The target was the ABM domain-containing protein from bacteria.

Target sequence: MITVIWDTWLKPGAEQEGLRLTRQVWSDMRSFEGYVSHQIFIDKDAPGHIIALAHWRSRADADAVREKYKDSDTVRRLTPLLARPRERWVTCEDQAT

Starting minibinder sequence: MLTEEELFARHIREVGREMIRLAEAGELPPGALTPMEAYEDYRRISRYAREIGDRELARTLARLARRAYREAMR

The two are predicted to dock like this:
Amino acid sequence: MITVIWDTWLKPGAEQEGLRLTRQVWSDMRSFEGYVSHQIFIDKDAPGHIIALAHWRSRADADAVREKYKDSDTVRRLTPLLARPRERWVTCEDQAT
Amino acid sequence: MLTEEELFARHIREVGREMIRLAEAGELPPGALTPMEAYEDYRRISRYAREIGDRELARTLARLARRAYREAMR
């Protein structure tokens, strides 16, 4: 299992619509193979800054979805609301011995 | 250290227990916006629970899935 972290910065004034579309992105993920769960966090100091944690069974599943979903209508609508390109990190849980 | 399989199993149990706690409080799973999404989430985690051998968790989530489906069809 892996955790993908998405970092989203929205333009001023786009916070409500940007969050709505971000929620729609994660609603759509439910239909893809290997999807497990997600959580969306809103930066308490910057409401236009949204962080999503998503759990996938494998990196291959998460990477496949990225390619299939990049041209979706939801991504197209979200793109002009972004203050900067979204960032993505593929991570695993740190385990202390 | 936990293996990838053990980490998956731990996460499924954690997510499933949280879903049950929320349902007991009358709430949808985290990130679910509608009863249909809740149905999908319960069903998916129930399947994963069966895969990791947690039959009780799988049965409980399957019951929640059926309840959410009925609500979605009203």

No binding was measured for this document; every structure and every outcome is a computed prediction.

Trial 1 made D41H/R44Q in the second helix of the starting design, which served as the first baseline. All told, the variant was predicted to bind the target far more weakly. Binder Asp41 had formed a salt bridge with target Arg30. His41 offered a hydrogen bond instead, and took over the contacts that binder Arg44 had made with target Tyr35 and the Val36 backbone, while Gln44 bonded to the backbone of target Phe32. Losing the charge pair may have outweighed the new contacts. Neither edit was kept.

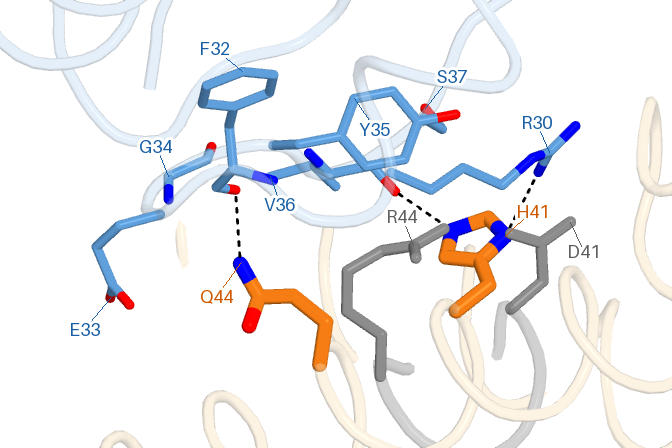
D41H/R44Q beside target Arg30, Phe32, Tyr35 and Val36, with old side chains in gray, new ones in orange and target residues in blue. The close-ups each come from a single predicted structure, whose polar contacts are dashed; the text counts only contacts that most of the models share.

Trial 2 introduced L2F/F8Y, and the predicted hold on the target became much looser. Binder Leu2 had made a backbone hydrogen bond to target Gln95, which Phe2 only grazed. In the first helix, Phe8 had rested against target Met1 and Arg57, whereas Tyr8 kept only Met1. The added hydroxyl may have suited that site poorly, though either edit could have been responsible. The baseline stayed.

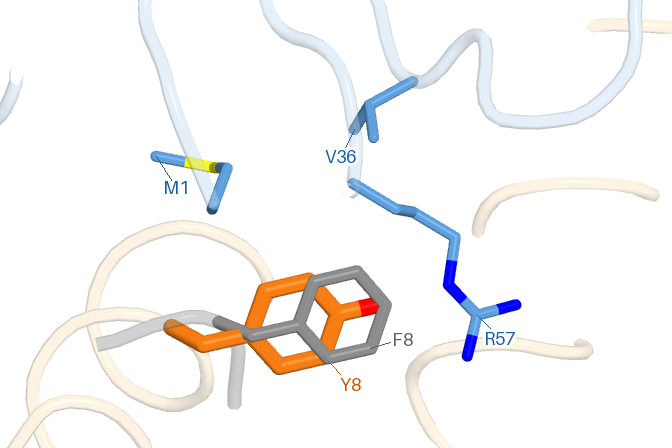
F8Y with target Met1, Val36 and Arg57.

Trial 3 flagged L33Y/E37D as probably tighter than the baseline in the prediction. In the loop before the binder's second helix, Leu33 had scarcely reached target Arg23, but the larger Tyr33 lay against it. Asp37, a carbon shorter than glutamate, gave up a hydrogen bond to target Ser27 while retaining the salt bridge to Arg30. An aromatic ring offers arginine a broad, flat surface, which plausibly helped. Both edits were carried forward.

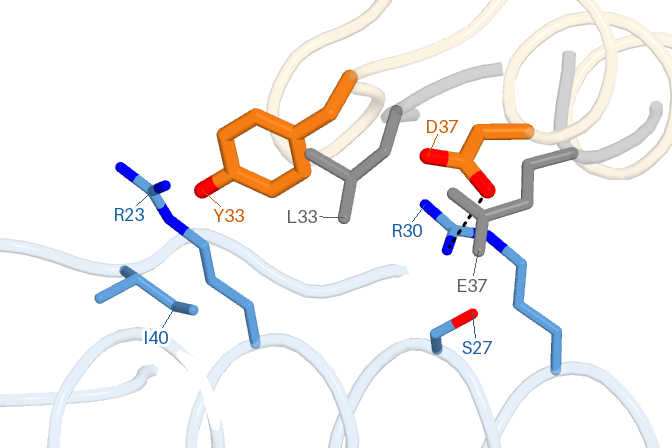
L33Y/E37D near target Arg23, Ser27 and Arg30.

Trial 4 tested E4R/E40N, a variant expected to bind more weakly overall. Binder Glu4 had hydrogen-bonded to the backbone of target Met1, and Glu40 had leaned on target Arg30. Their replacements made only glancing contact, and binder Phe8 also lost its packing with Met1. Both helices thus gave up contacts, so the cost could not be assigned to one edit. The pair was dropped.

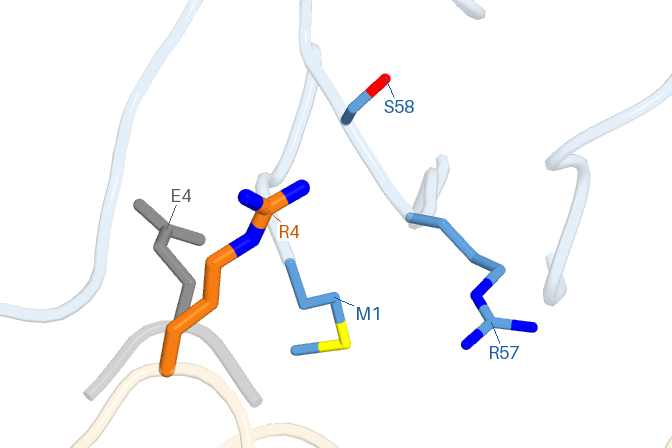
E4R with target Met1, Arg57 and Ser58.

In trial 5 the change was L7F/E51N, and the computed effect was a much looser hold. Binder Leu7 had touched target Gln95, whereas Phe7 settled against Met1 and Glu93. In the second helix, Glu51 had formed a salt bridge with target Arg57, but neutral Asn51 found no lasting partner. The lost charge pair, the bulkier ring or both could have explained the decline. The baseline was unchanged.

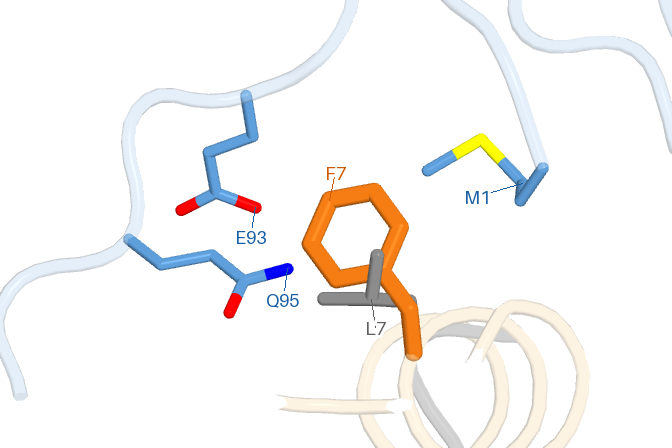
L7F among target Met1, Glu93 and Gln95.

Trial 6 marked F8Y/E40R as probably far looser than the baseline, as modelled. This time binder Tyr8 kept phenylalanine's contacts with both target Met1 and Arg57. Arg40 stayed against target Arg30 and added a hydrogen bond to Ser31, but it put a positive charge where a negative one had been, which may have been unfavorable. The binder also lost the Glu4 hydrogen bond and the Glu51 salt bridge. Both edits were discarded.

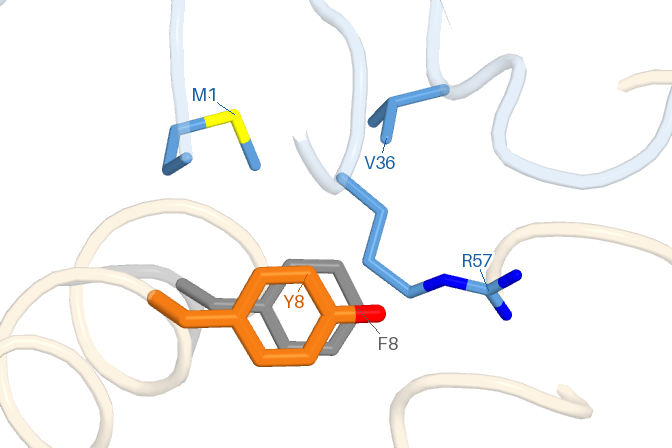
F8Y beside target Met1, Val36 and Arg57.

Trial 7 placed H11N/E14R in the first helix. Taken together, the edits were predicted to strengthen binding. Binder Glu14 had lacked a steady partner, while Arg14 formed a salt bridge with target Glu93. The smaller Asn11 kept histidine's contact with target Met1 but not with His55. Offering a positive charge to Glu93 seemed the likelier benefit, although it was not tested alone. The Glu4 hydrogen bond disappeared here too, suggesting that it was dispensable. This variant became the baseline.

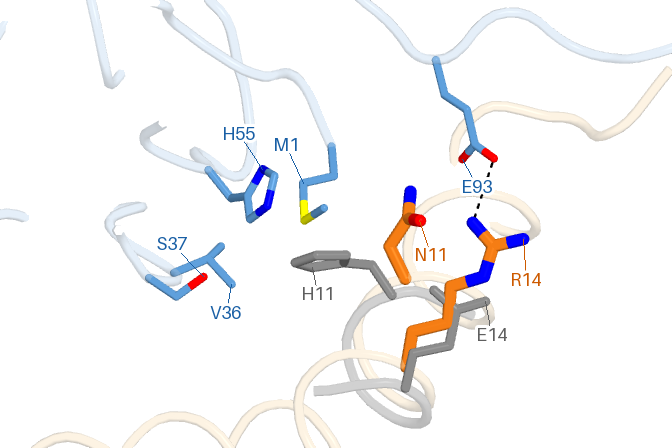
H11N/E14R near target Met1, His55 and Glu93.

Trial 8 brought L2K/L7F, and its modelled grip on the target was much looser. Binder Lys2 lost the backbone hydrogen bond from Leu2 to target Gln95 and merely brushed Thr97. Phe7 pressed against target Gln95, which Leu7 had only skimmed in this baseline. Phenylalanine at position 7 had now appeared in two large setbacks, each time with a partner edit that removed a polar interaction, so its own share remained uncertain. Neither edit was retained.

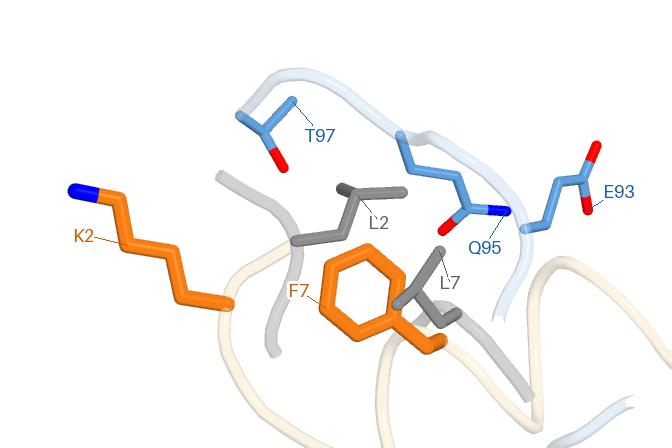
L2K/L7F with target Glu93, Gln95 and Thr97.

For trial 9, the prediction flagged F8W/R44I as probably tighter than the baseline. Binder Trp8 kept the contacts of Phe8 with target Met1 and Arg57, and its larger ring system also reached Val36. Binder Arg44 had held a positive charge close to target Arg30. Ile44 gave up a hydrogen bond to the Val36 backbone but nestled against Arg30 and Tyr35. Broader nonpolar contact and relief of repulsion were both plausible gains.

Elsewhere, binder Gly31 gained a backbone hydrogen bond to target His38, and binder Arg47 a salt bridge to target Glu33, while the Leu2 hydrogen bond and Glu51 salt bridge were lost. Those two interactions were evidently not essential. Both edits joined the baseline.

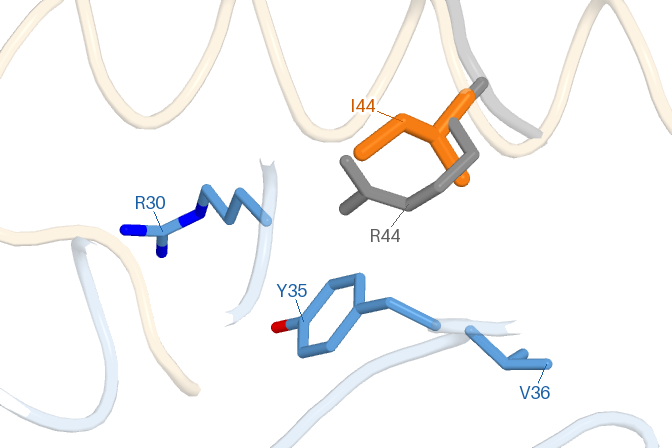
R44I beside target Arg30, Tyr35 and Val36.

Trial 10 made V15T/P30N. On balance, predicted binding was about the same. Binder Val15 had only lightly touched target Val36 and Ser37, and Thr15 made no stable contact. In the loop, Asn30 lay against target Gln39 as proline had. Little was exchanged at either site, which was consistent with the outcome, and the baseline stood.

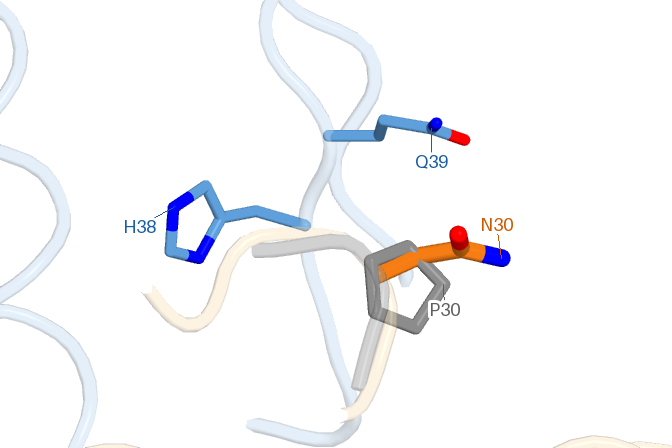
P30N next to target His38 and Gln39.

The change in trial 11 was W8L/I44D, with a far looser hold as the predicted effect. Binder Leu8 still met target Met1 and Arg57 but lost tryptophan's reach to Val36. Asp44 hardly engaged target Arg30 or Tyr35, both of which Ile44 had contacted. An acid near arginine might have looked attractive, yet no salt bridge formed, and reduced packing at both positions probably mattered. The edits were not adopted.

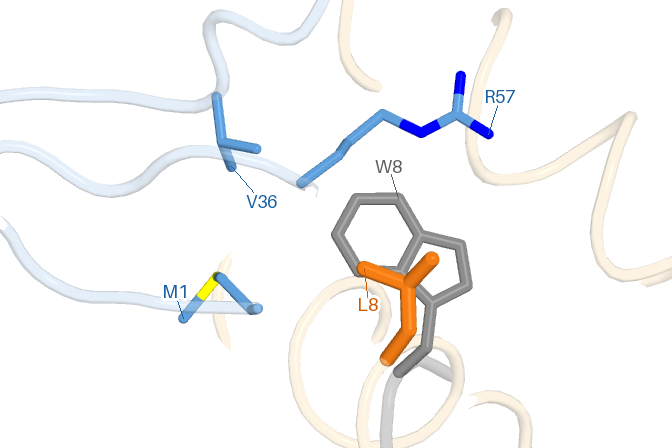
W8L with target Met1, Val36 and Arg57.

In trial 12, E40M/R47G was computed to be probably indistinguishable from the baseline. Binder Met40 rested on target Arg30 as glutamate had, suggesting that this contact did not require a negative charge. Gly47 removed the salt bridge between binder Arg47 and target Glu33 without an evident net cost. Salt bridges can contribute little when water competes well for both partners. The baseline remained.

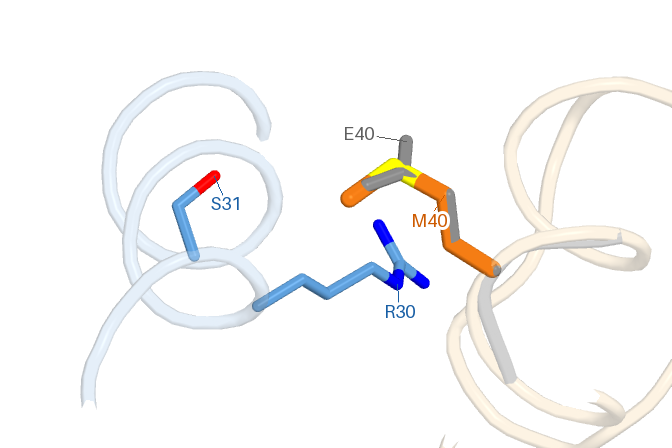
E40M near target Arg30 and Ser31.

Trial 13 tried R14I/I44L. All told, this variant was expected to bind far more weakly, and it adopted a different pose. Binder Arg14 had paired with target Glu93, whereas Ile14 lay against Asp43 and Ile51. Binder position 44 moved from target Arg30 and Tyr35 to Thr3 and Thr91. Because the whole binder had shifted, these contacts said little about how leucine would have fitted the original site. The pair was set aside.

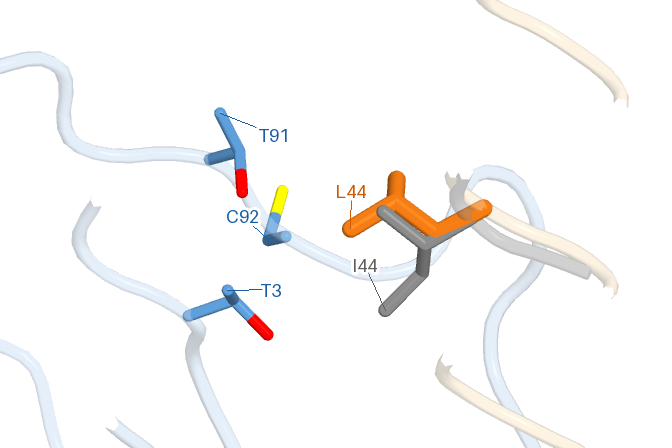
I44L with target Thr3, Thr91 and Cys92, the old binder laid onto the new pose.

Trial 14 introduced G31R/Y48L. The predicted hold was far looser, and the binder could not be placed reliably on the target. The backbone of binder Gly31 had hydrogen-bonded to target Arg30 and His38, while Tyr48 had bonded to the backbone of target Tyr35 and covered Tyr35 and Val36. Glycine permits close approaches and unusual backbone angles, and leucine lacks tyrosine's ring and hydroxyl, so either edit might have disrupted the interface. Neither was kept.

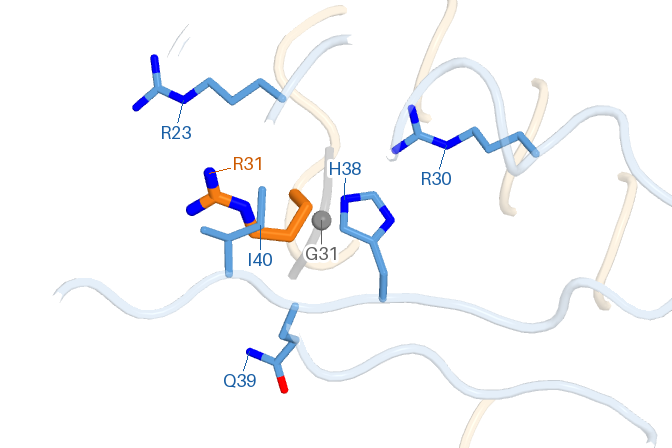
G31R with target Arg23, Arg30, His38 and Gln39.

Trial 15 left E40D/R47K probably level with the baseline in predicted binding. Both edits preserved charge but shortened reach: binder Asp40 only grazed target Arg30, and Lys47 only brushed target Glu33, losing the salt bridge. As in trial 12, these positions appeared tolerant. The baseline did not change.

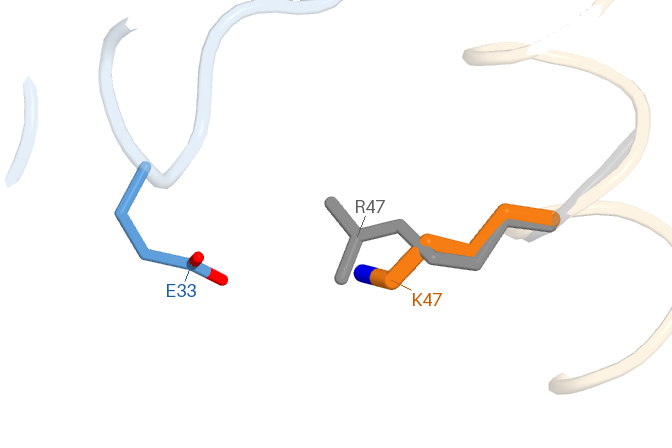
R47K beside target Glu33.

Trial 16 made P30S/I44V, and overall the variant was modelled as binding more weakly. Binder Ser30 maintained the contact with target Gln39. Val44, one carbon smaller than isoleucine, touched target Tyr35 and Val36 but no longer Arg30, and binder Arg10 lost its salt bridge to target Glu93. A poorer fit at position 44 was a reasonable reading, though not one the pair could prove. Both edits were dropped.

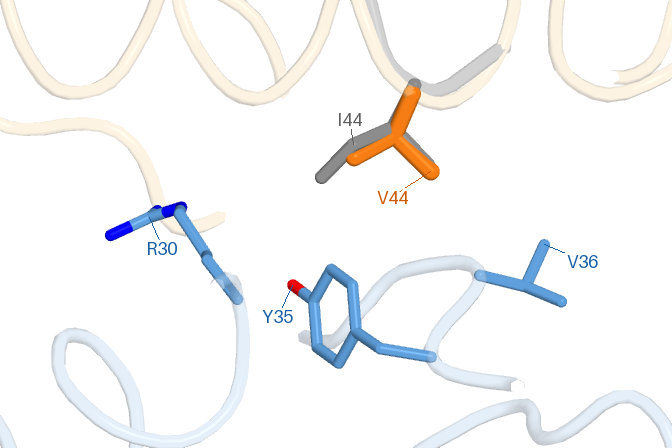
I44V among target Arg30, Tyr35 and Val36.

Trial 17 applied L7N/I45L, and the computed hold was neither clearly tighter nor looser. Binder Asn7 retained little of leucine's contact with target Gln95, while Leu45 sat against target Val36 as isoleucine had. Binder Val15 gained contact with target Met1, and the Arg10 salt bridge was lost again, here without a net penalty. The baseline was retained.

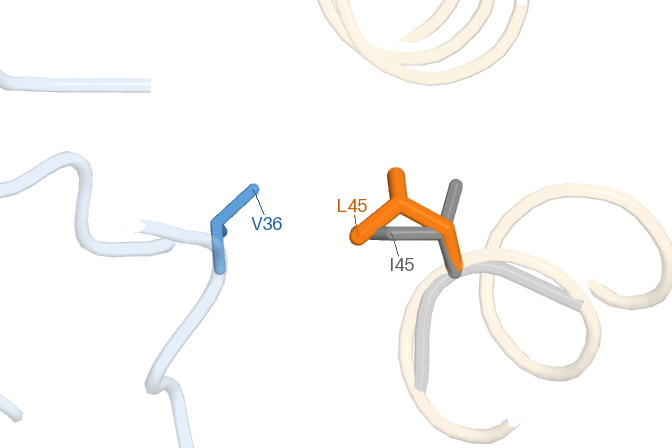
I45L next to target Val36.

Trial 18 flagged R14M/D37R as probably far looser than the baseline, with a different predicted pose. The edits removed two salt bridges, binder Arg14 to target Glu93 and binder Asp37 to target Arg30. In the new arrangement, Met14 lay against target Phe41, Asp43 and Ile51, while Arg37 touched target Met1 and hydrogen-bonded to Ser37. In the old pose Arg37 would have faced another arginine, which may have encouraged the move. The edits were rejected.

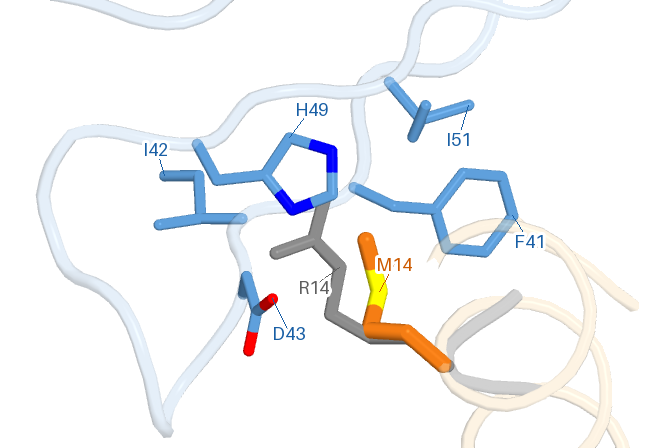
R14M with target Phe41, Asp43 and Ile51, the old binder laid onto the new pose.

The best design was therefore the one from trial 9, carrying F8W/H11N/E14R/L33Y/E37D/R44I. It was predicted to bind far better than the starting design, with a confidently modelled interface.

Final sequence: MLTEEELWARNIRRVGREMIRLAEAGELPPGAYTPMDAYEDYRIISRYAREIGDRELARTLARLARRAYREAMR

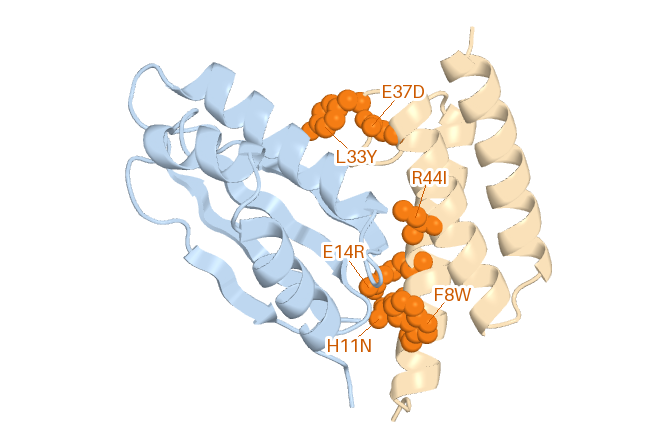
The whole final complex, with the target in pale blue, the binder in pale orange and side chains that differ from the start as orange spheres.

Since every trial paired two edits, the preferences at single positions remained inferences. On the binder's first helix, the predictions favored a large aromatic residue, Trp8, across target Met1, Val36 and Arg57, and a positive Arg14 facing target Glu93. In the loop they favored Gly31, with its backbone bonded to target Arg30 and His38, and an aromatic Tyr33 against target Arg23. On the second helix they favored acidic Asp37 and Asp41 around target Arg30, nonpolar Ile44 against Arg30 and Tyr35, and Tyr48 over target Tyr35 and Val36. Binder positions 15, 30, 40, 45 and 47 accepted some substitutions with little effect, and position 7 accepted asparagine.

The predictions argued against positive charge near target Arg30 at binder positions 37, 40 and 44, against tyrosine or leucine at 8, and against phenylalanine at 7. Every variant that replaced Ile44 fared worse, even with leucine or valine. Both variants that replaced Arg14 with a nonpolar residue shifted the pose, and replacing Gly31 and Tyr48 together left no dependable pose at all.